User: Here is the target, a carrier domain-containing protein from Synechococcus sp. CBW1004, possibly just one domain of it: MASVISEVLNQRPPTRDANFFQLGGDSLFGTKVMTRLSAQLGLDLPPTLLFIAPTVRTLSEQLETLIDQALAQFEVGR

The starting design is a 72-residue minibinder: SRVLTFRLIDEDGKEEYEFIVKQDENDGALRYFVKIEDEDGETETIEAKSAKEFKKVLKELADLSIIGILNL

The two are predicted to dock like this:
């Protein structure tokens, strides 16, 4: 199992700047994607986040920020 | 005691990850665990060496989940 985690760390995906809506995504599908992601992560992600961060790069940055905020709240004050 | 959990499925949907932060009841120290469950239901729990390692793995797996869900 430790080797699996190491393999994931070594396979960092490239940054992607393609706009989800320019790739043929629409607003309804985008909302469904964000709902699924929120459920998988156990985070309360706004469904509109994809519309303001419509690339893999920008969405990943927003998700990273939300994860950091959740950890900071848990570490500091609960 | 307090627990914070993030759940992730790898991009193939075959493994589920739980990233767990537990606060020790006795001294309040934070401990970081990664629990991995495969599609057969077999599980393994590994304690991360540091908060830095825990966060790095969590963020990388979350990024892969985004790519898999967006089909990119």
């Amino acid at each position: 199992m430790a080797s699996v985690i190491s393999e994931v760390l070594n396979q960092r995906p490239p940054t992607r700047d393609a706009n989800f809506f320019q790739l043929g995504g629409d607003s309804l599908f985008g909302t469904k994607v964000m709902t699924r992601l929120s459920a998988q992560l156990g985070l309360d992600l706004p469904p509109t986040l994809l519309f303001i961060a419509p690339t893999v790069r920008t969405l990943s940055e927003q998700l990273e920020t939300l994860i950091d905020q959740a950890l900071a709240q848990f570490e500091v004050g609960r | 005691s307090r627990v914070l959990t993030f759940r992730l499925i790898d991009e193939d949907g075959k493994e589920e990850y739980e990233f767990i932060v537990k606060q020790d009841e006795n001294d309040g120290a934070l401990r970081y665990f990664v629990k991995i469950e495969d599609e057969d239901g077999e599980t393994e729990t590994i304690e991360a060496k540091s908060a830095k390692e825990f966060k790095k793995v969590l963020k990388e797996l979350a990024d892969l989940s985004i790519i898999g869900i967006l089909n990119l």

Where do they meet?

Advisor: The site is mostly helical. The binder's helix lies against a hydrophobic surface that includes target F20, V33, L37, V56, L63 and I67, with the acidic target residues E64 and D68 alongside. The binder's strands cover target L41, A70, L71 and F74. None of these binders has been made or assayed, so structures and outcomes alike are computed.

User: With the starting design as the parent sequence, what does F6V do in the first strand?

Advisor: The modelled interaction stays about as strong. Phenylalanine touches target L43, I67, A70 and L71, whereas the smaller valine rests on target L41. Binder R2 also loses its hydrogen bond to the backbone of target F74. The contacts don't explain why these losses cost so little, and the parent sequence keeps F6.

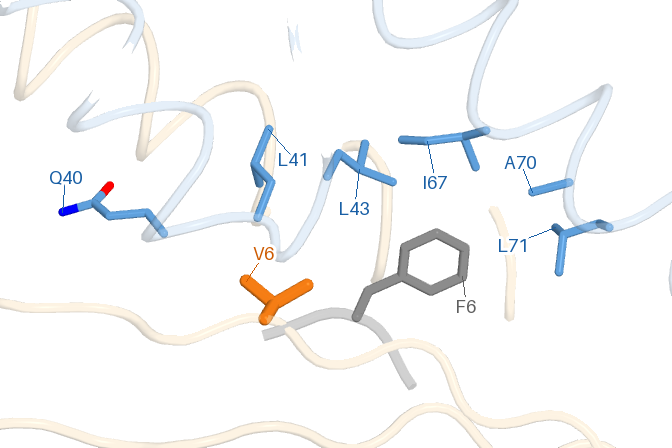
F6V beside target Q40, L41, L43, I67, A70 and L71, with the old side chain gray, the new one orange and target residues blue. Only one of the repeated predictions is pictured each time, with dashes for its possible hydrogen bonds; some don't hold up in repeat predictions, and the text doesn't count them.

User: What about L72D, at the binder's C-terminus?

Advisor: Predicted binding hardly changes. The leucine has no steady partner, while aspartate forms a salt bridge with target R36. An ion pair on a loose chain end may gain little over contact with water. The substitution is not kept.

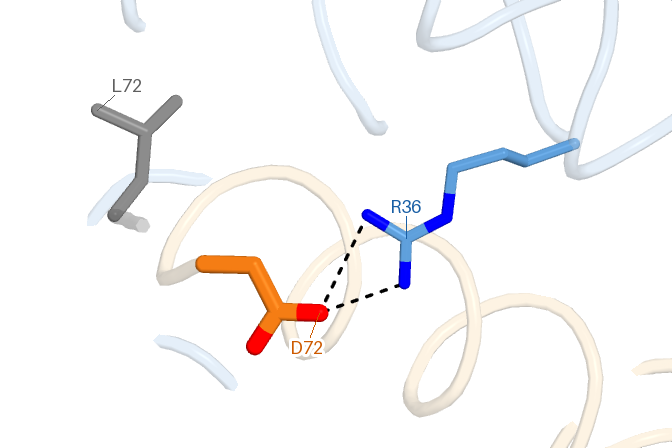
L72D near target R36, with the old binder laid onto the new pose.

User: And V3F, in the first strand?

Advisor: This mutant is about as likely to bind as the parent sequence, by the model. Both side chains only graze target F74, so the added ring apparently finds little to cover. Valine stays.

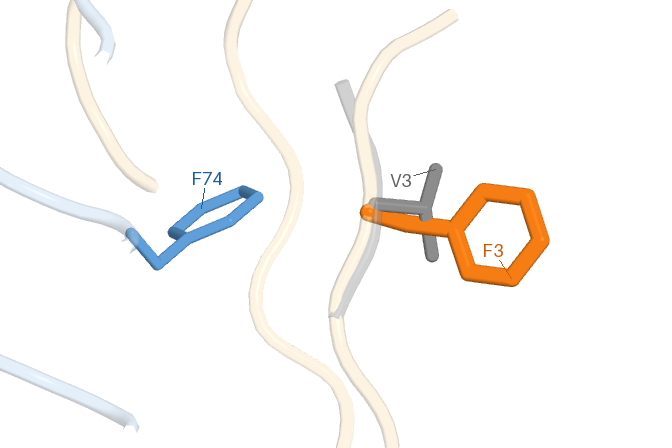
V3F beside target F74.

User: What happens with A62M, in the helix?

Advisor: The modelled interaction gets stronger. Alanine scarcely reaches target L63 and I67, while methionine settles against both, and binder S65 gains a hydrogen bond to target Q40. The longer, flexible side chain probably fills a hydrophobic gap. This mutant becomes the parent sequence.

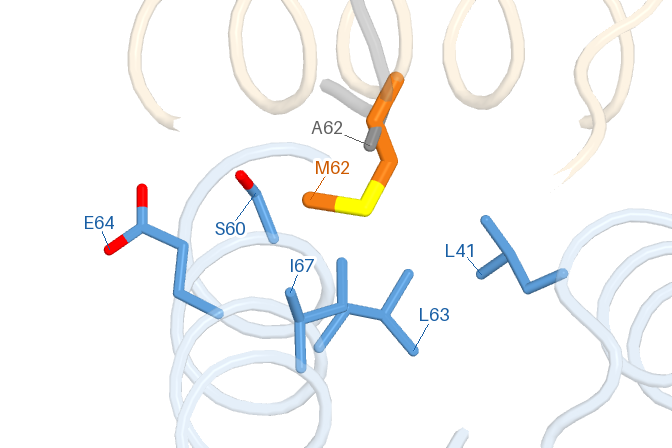
A62M among target L41, S60, L63, E64 and I67.

User: How does R2F fare, at the start of the first strand?

Advisor: It is expected to be a far weaker binder. Arginine lies against target F74 and G77 and hydrogen-bonds to the F74 backbone. Phenylalanine cannot make that bond and sits against target A70, L71 and F74. Meanwhile binder L4 loses target L71 and F74, and binder F6 loses target I67, suggesting that the ring displaces its neighbours. It is dropped.

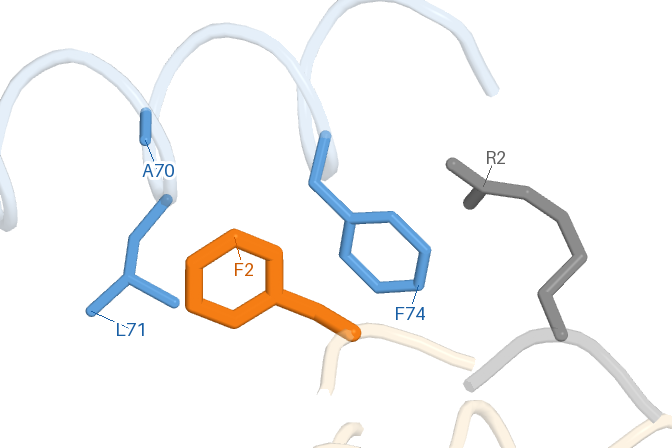
R2F near target A70, L71 and F74, with the old binder laid onto the new pose.

User: What does K59F do in the helix?

Advisor: It is predicted to stabilize the complex. Lysine touches target E64 and forms a salt bridge with target D68. Phenylalanine gives up the bridge, keeps the E64 contact and adds target I67. Covering that hydrophobic side chain seems to be worth more than the ion pair. K59F joins A62M in the parent sequence.

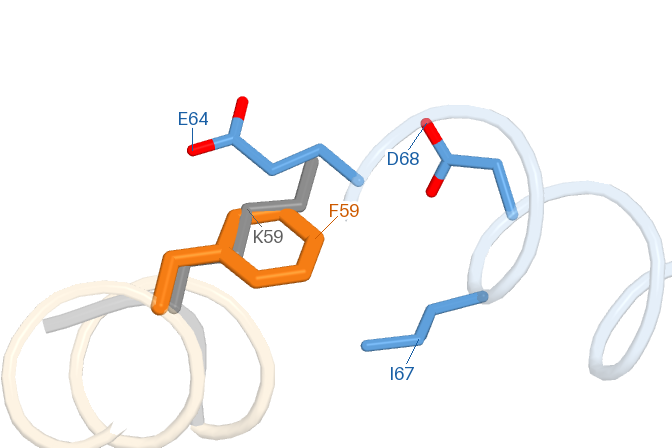
K59F beside target E64, I67 and D68.

User: And K55N, one turn earlier?

Advisor: The mutant is less likely to bind, by the model. Lysine pairs its charge with target D68 and leans on target L71, but the short, neutral asparagine only brushes them. Losing both reach and charge plausibly accounts for the decline, and lysine stays.

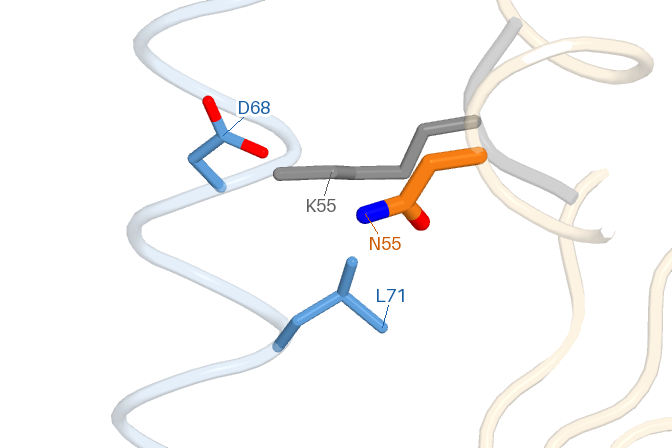
K55N beside target D68 and L71.

User: What about I9S, in the first strand?

Advisor: Expected binding is much the same. Isoleucine rests against target Q40, which serine hardly reaches, so that side-chain contact appears to contribute little. The parent sequence is unchanged.

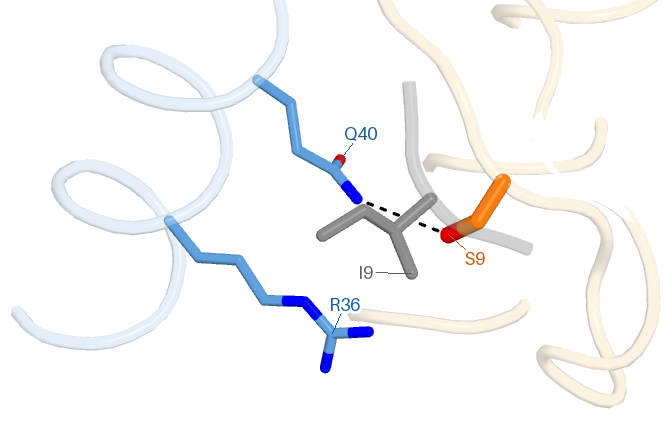
I9S near target R36 and Q40.

User: Back in the helix, what does F59I do?

Advisor: The modelled interaction gets weaker. Isoleucine keeps the contact with target E64 but loses target I67. Hydrophobic character alone seems insufficient here without the reach of the ring, so F59 remains.

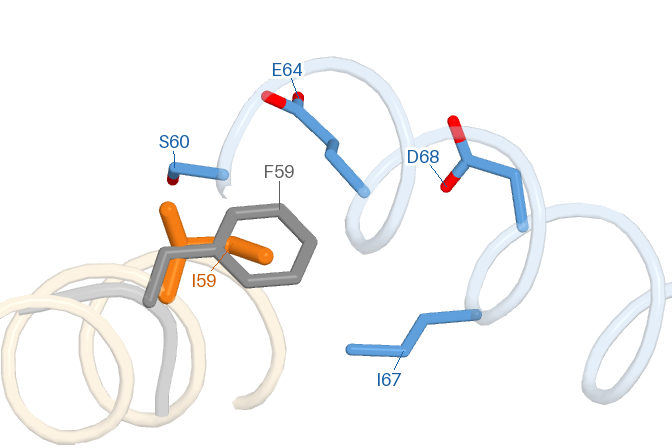
F59I among target S60, E64, I67 and D68.

User: How does V3L compare with the parent sequence?

Advisor: It is expected to be a weaker binder. Leucine makes fuller contact with target F74 than valine does, and no other contact changes, so the contacts don't explain the result. It is not kept.

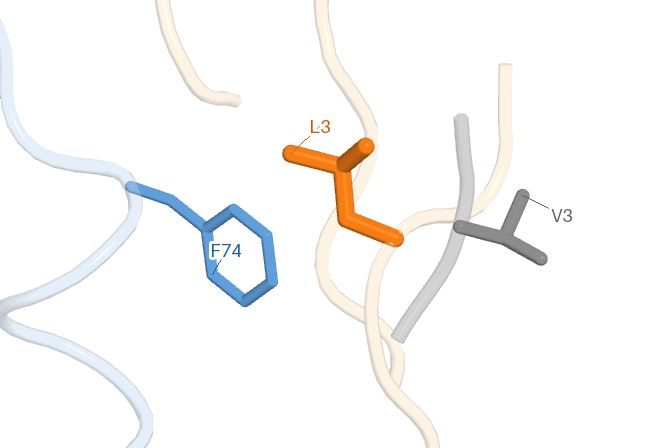
V3L beside target F74.

User: What about D63E, in the helix?

Advisor: The predicted stability of the complex is about the same. Aspartate forms a salt bridge with target R16 and a hydrogen bond with target S60, but sits near the like charge of target E64. Glutamate keeps the bridge and lies against target R16 and V56, losing both the hydrogen bond and the close like charge. These changes may cancel out. D63 stays.

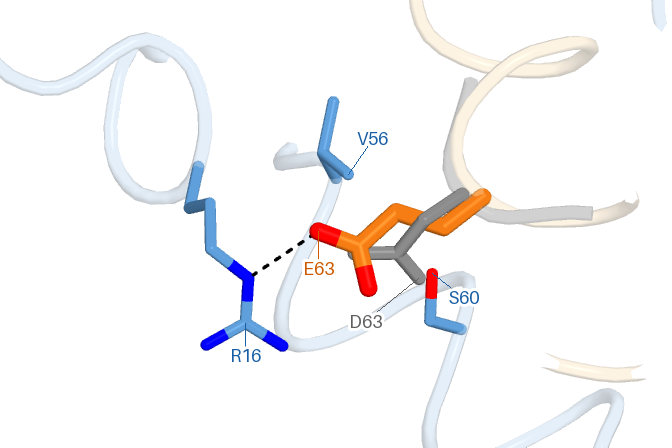
D63E among target R16, V56 and S60.

User: And R7T, in the first strand?

Advisor: By the model, binding is about equally likely. Either residue hydrogen-bonds to target Q40 backbone to backbone, which presumably depends little on the side chain. The parent sequence retains arginine.

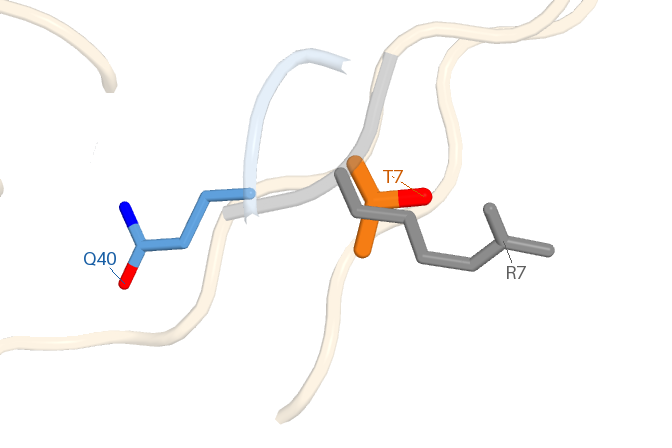
R7T beside target Q40.

User: What happens with R2I?

Advisor: It is predicted to destabilize the complex. Arginine's packing and hydrogen bond with target F74 disappear, and isoleucine finds no lasting partner. Binder F6 also loses target A70 and L71. As with R2F, a hydrophobic replacement seems to disturb how the strand sits, so R2 stays.

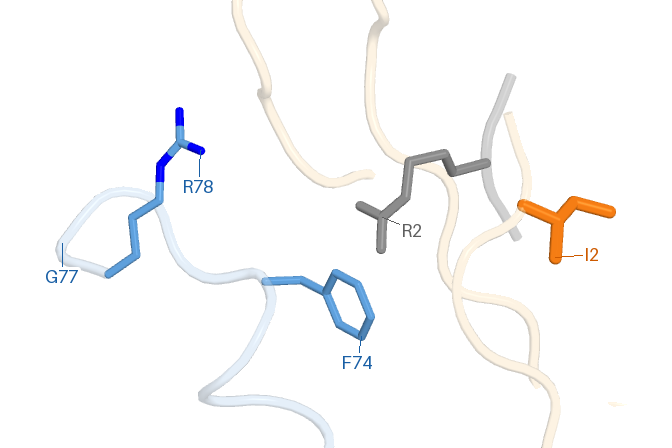
R2I near target F74, G77 and R78.

User: What does V21S do in the second strand?

Advisor: The modelled interaction holds roughly level. Serine touches target F74, as valine does. Binder Q23 loses its contact with that ring, while binder Y32 gains a hydrogen bond to target E75 and binder F54 meets target L71, perhaps in compensation. The substitution is not carried forward.

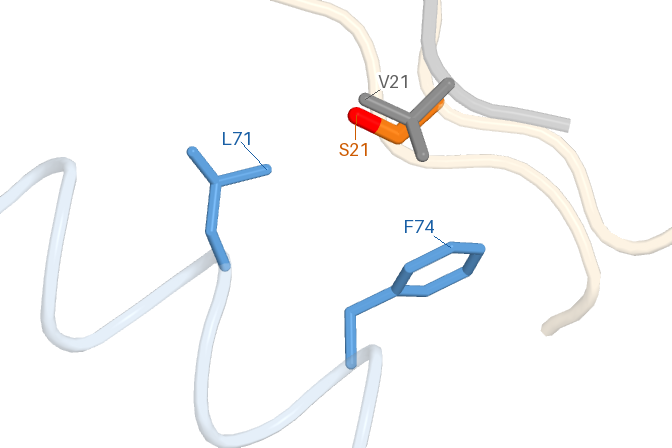
V21S near target L71 and F74.

User: And L72T, at the chain end?

Advisor: It makes little difference to predicted binding. In the current parent sequence, leucine touches target L23, whereas threonine only skims target R36. Together with L72D, this suggests that the terminal side chain matters little. Leucine remains.

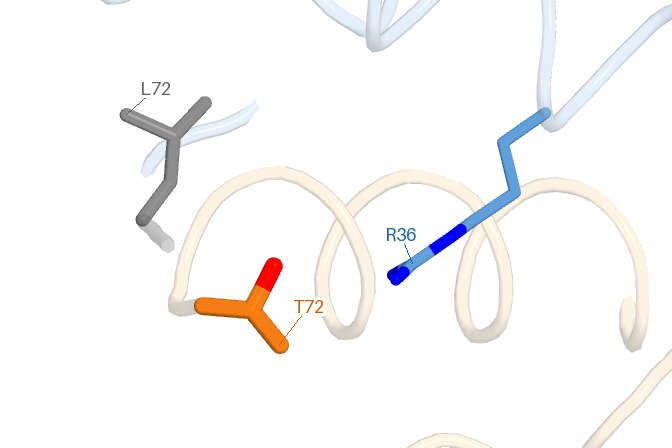
L72T near target R36, with the old binder laid onto the new pose.

User: How does L70M fare, near the end of the helix?

Advisor: This mutant is expected to be a stronger binder. Methionine keeps leucine's contacts with target F20 and V33 but loses target L50. The gains lie elsewhere: binder S65 and the backbone of binder I9 hydrogen-bond to target Q40, and binder M62 reaches target L41. The flexible side chain may let the binder seat more closely. L70M enters the parent sequence.

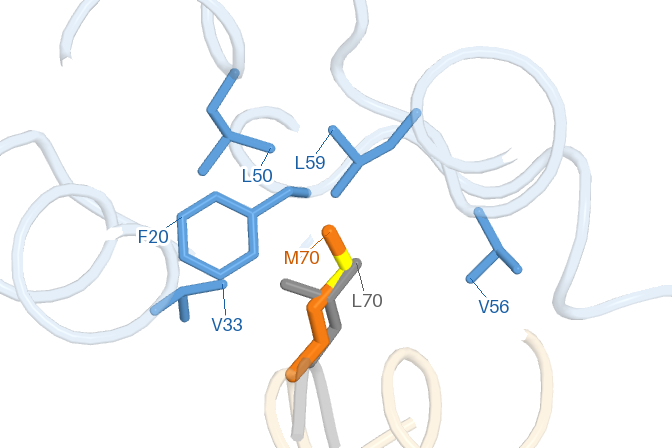
L70M among target F20, V33, L50, V56 and L59.

User: What about L8F, in the first strand?

Advisor: Binding becomes less likely, by the model. Leucine sits against the hydrophobic target L41, while phenylalanine meets the polar target Q40 instead, and binder I9 loses its backbone hydrogen bond there. The ring may be too bulky for this spot, and L8 is retained.

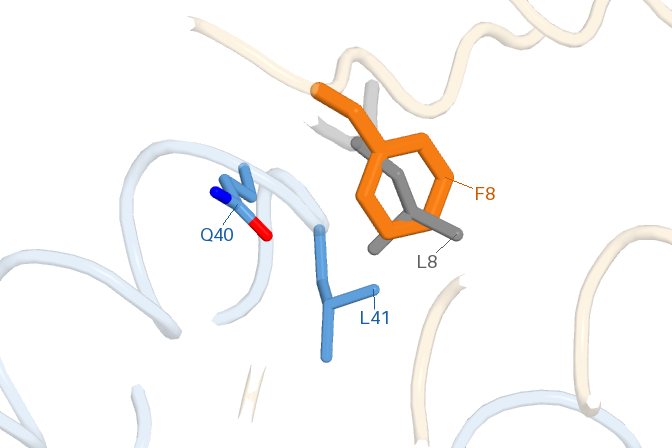
L8F beside target Q40 and L41.

User: What does I66V do in the helix?

Advisor: It weakens the modelled interaction. Isoleucine nestles among target L37, V56, L59, S60 and L63. Valine, one carbon smaller, holds only V56 and L59 of these, probably leaving a hydrophobic pocket underfilled. Isoleucine stays.

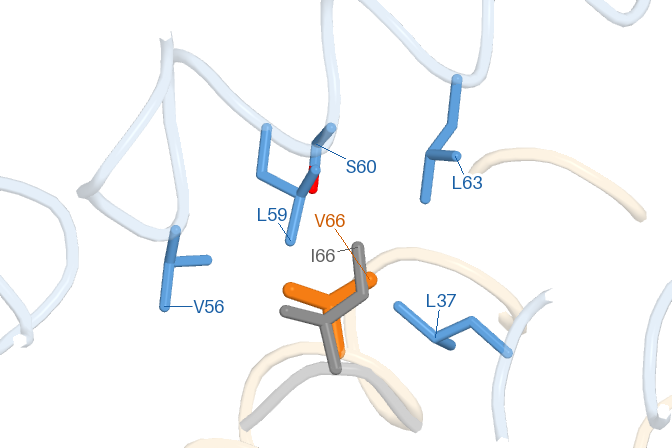
I66V among target L37, V56, L59, S60 and L63.

User: And K55W, also in the helix?

Advisor: This mutant is far less likely to bind, by the model. It cannot be placed reliably on the target, so its contacts are unknown. Tryptophan cannot reproduce lysine's salt bridge with target D68 and may be too large beside target L71, though that is only an inference. It is dropped.

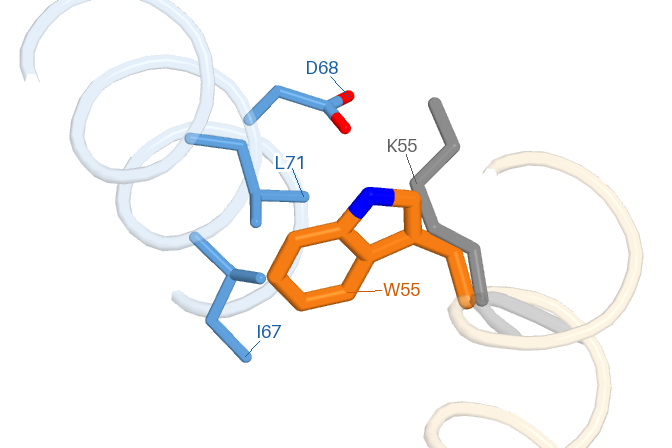
K55W near target I67, D68 and L71, with the mutant laid onto the earlier design's pose.

User: Which design comes out best overall?

Advisor: The one carrying A62M, K59F and L70M: SRVLTFRLIDEDGKEEYEFIVKQDENDGALRYFVKIEDEDGETETIEAKSAKEFKKVLFELMDLSIIGIMNL

It is expected to be a far stronger binder than the starting design, and its interface is predicted with confidence.

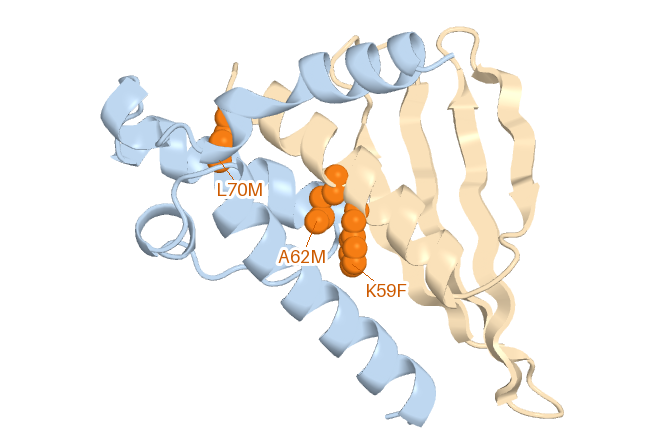
The whole final complex, with the target pale blue, the binder pale orange and the side chains from A62M, K59F and L70M as orange spheres.

User: So what does this target want from a binder?

Advisor: The predictions favor a helix whose hydrophobic side chains reach well into the target's surface. Binder F59 covers target I67, binder M62 spans target L41, L63 and I67, and binder I66 fills the space among target L37, V56, L59 and L63. Methionine is preferred to leucine at binder position 70, against target F20 and V33. At the edge of this surface, binder K55 supplies a long, positive side chain for target D68 and L71.

On the first strand, the predictions favor binder R2 beside target F74 and binder L8 against target L41, with the backbone at binder positions 7 and 9 hydrogen-bonded to target Q40. Binder positions 6, 7, 9, 21, 63 and 72 tolerate the substitutions tried, without a predicted gain.

They argue against shorter side chains at binder positions 55, 59 and 66, hydrophobic replacements for R2, aromatic bulk at 8 and 55, and leucine at 3. Added bulk appears to pay where it reaches uncovered hydrophobic surface without displacing its neighbours.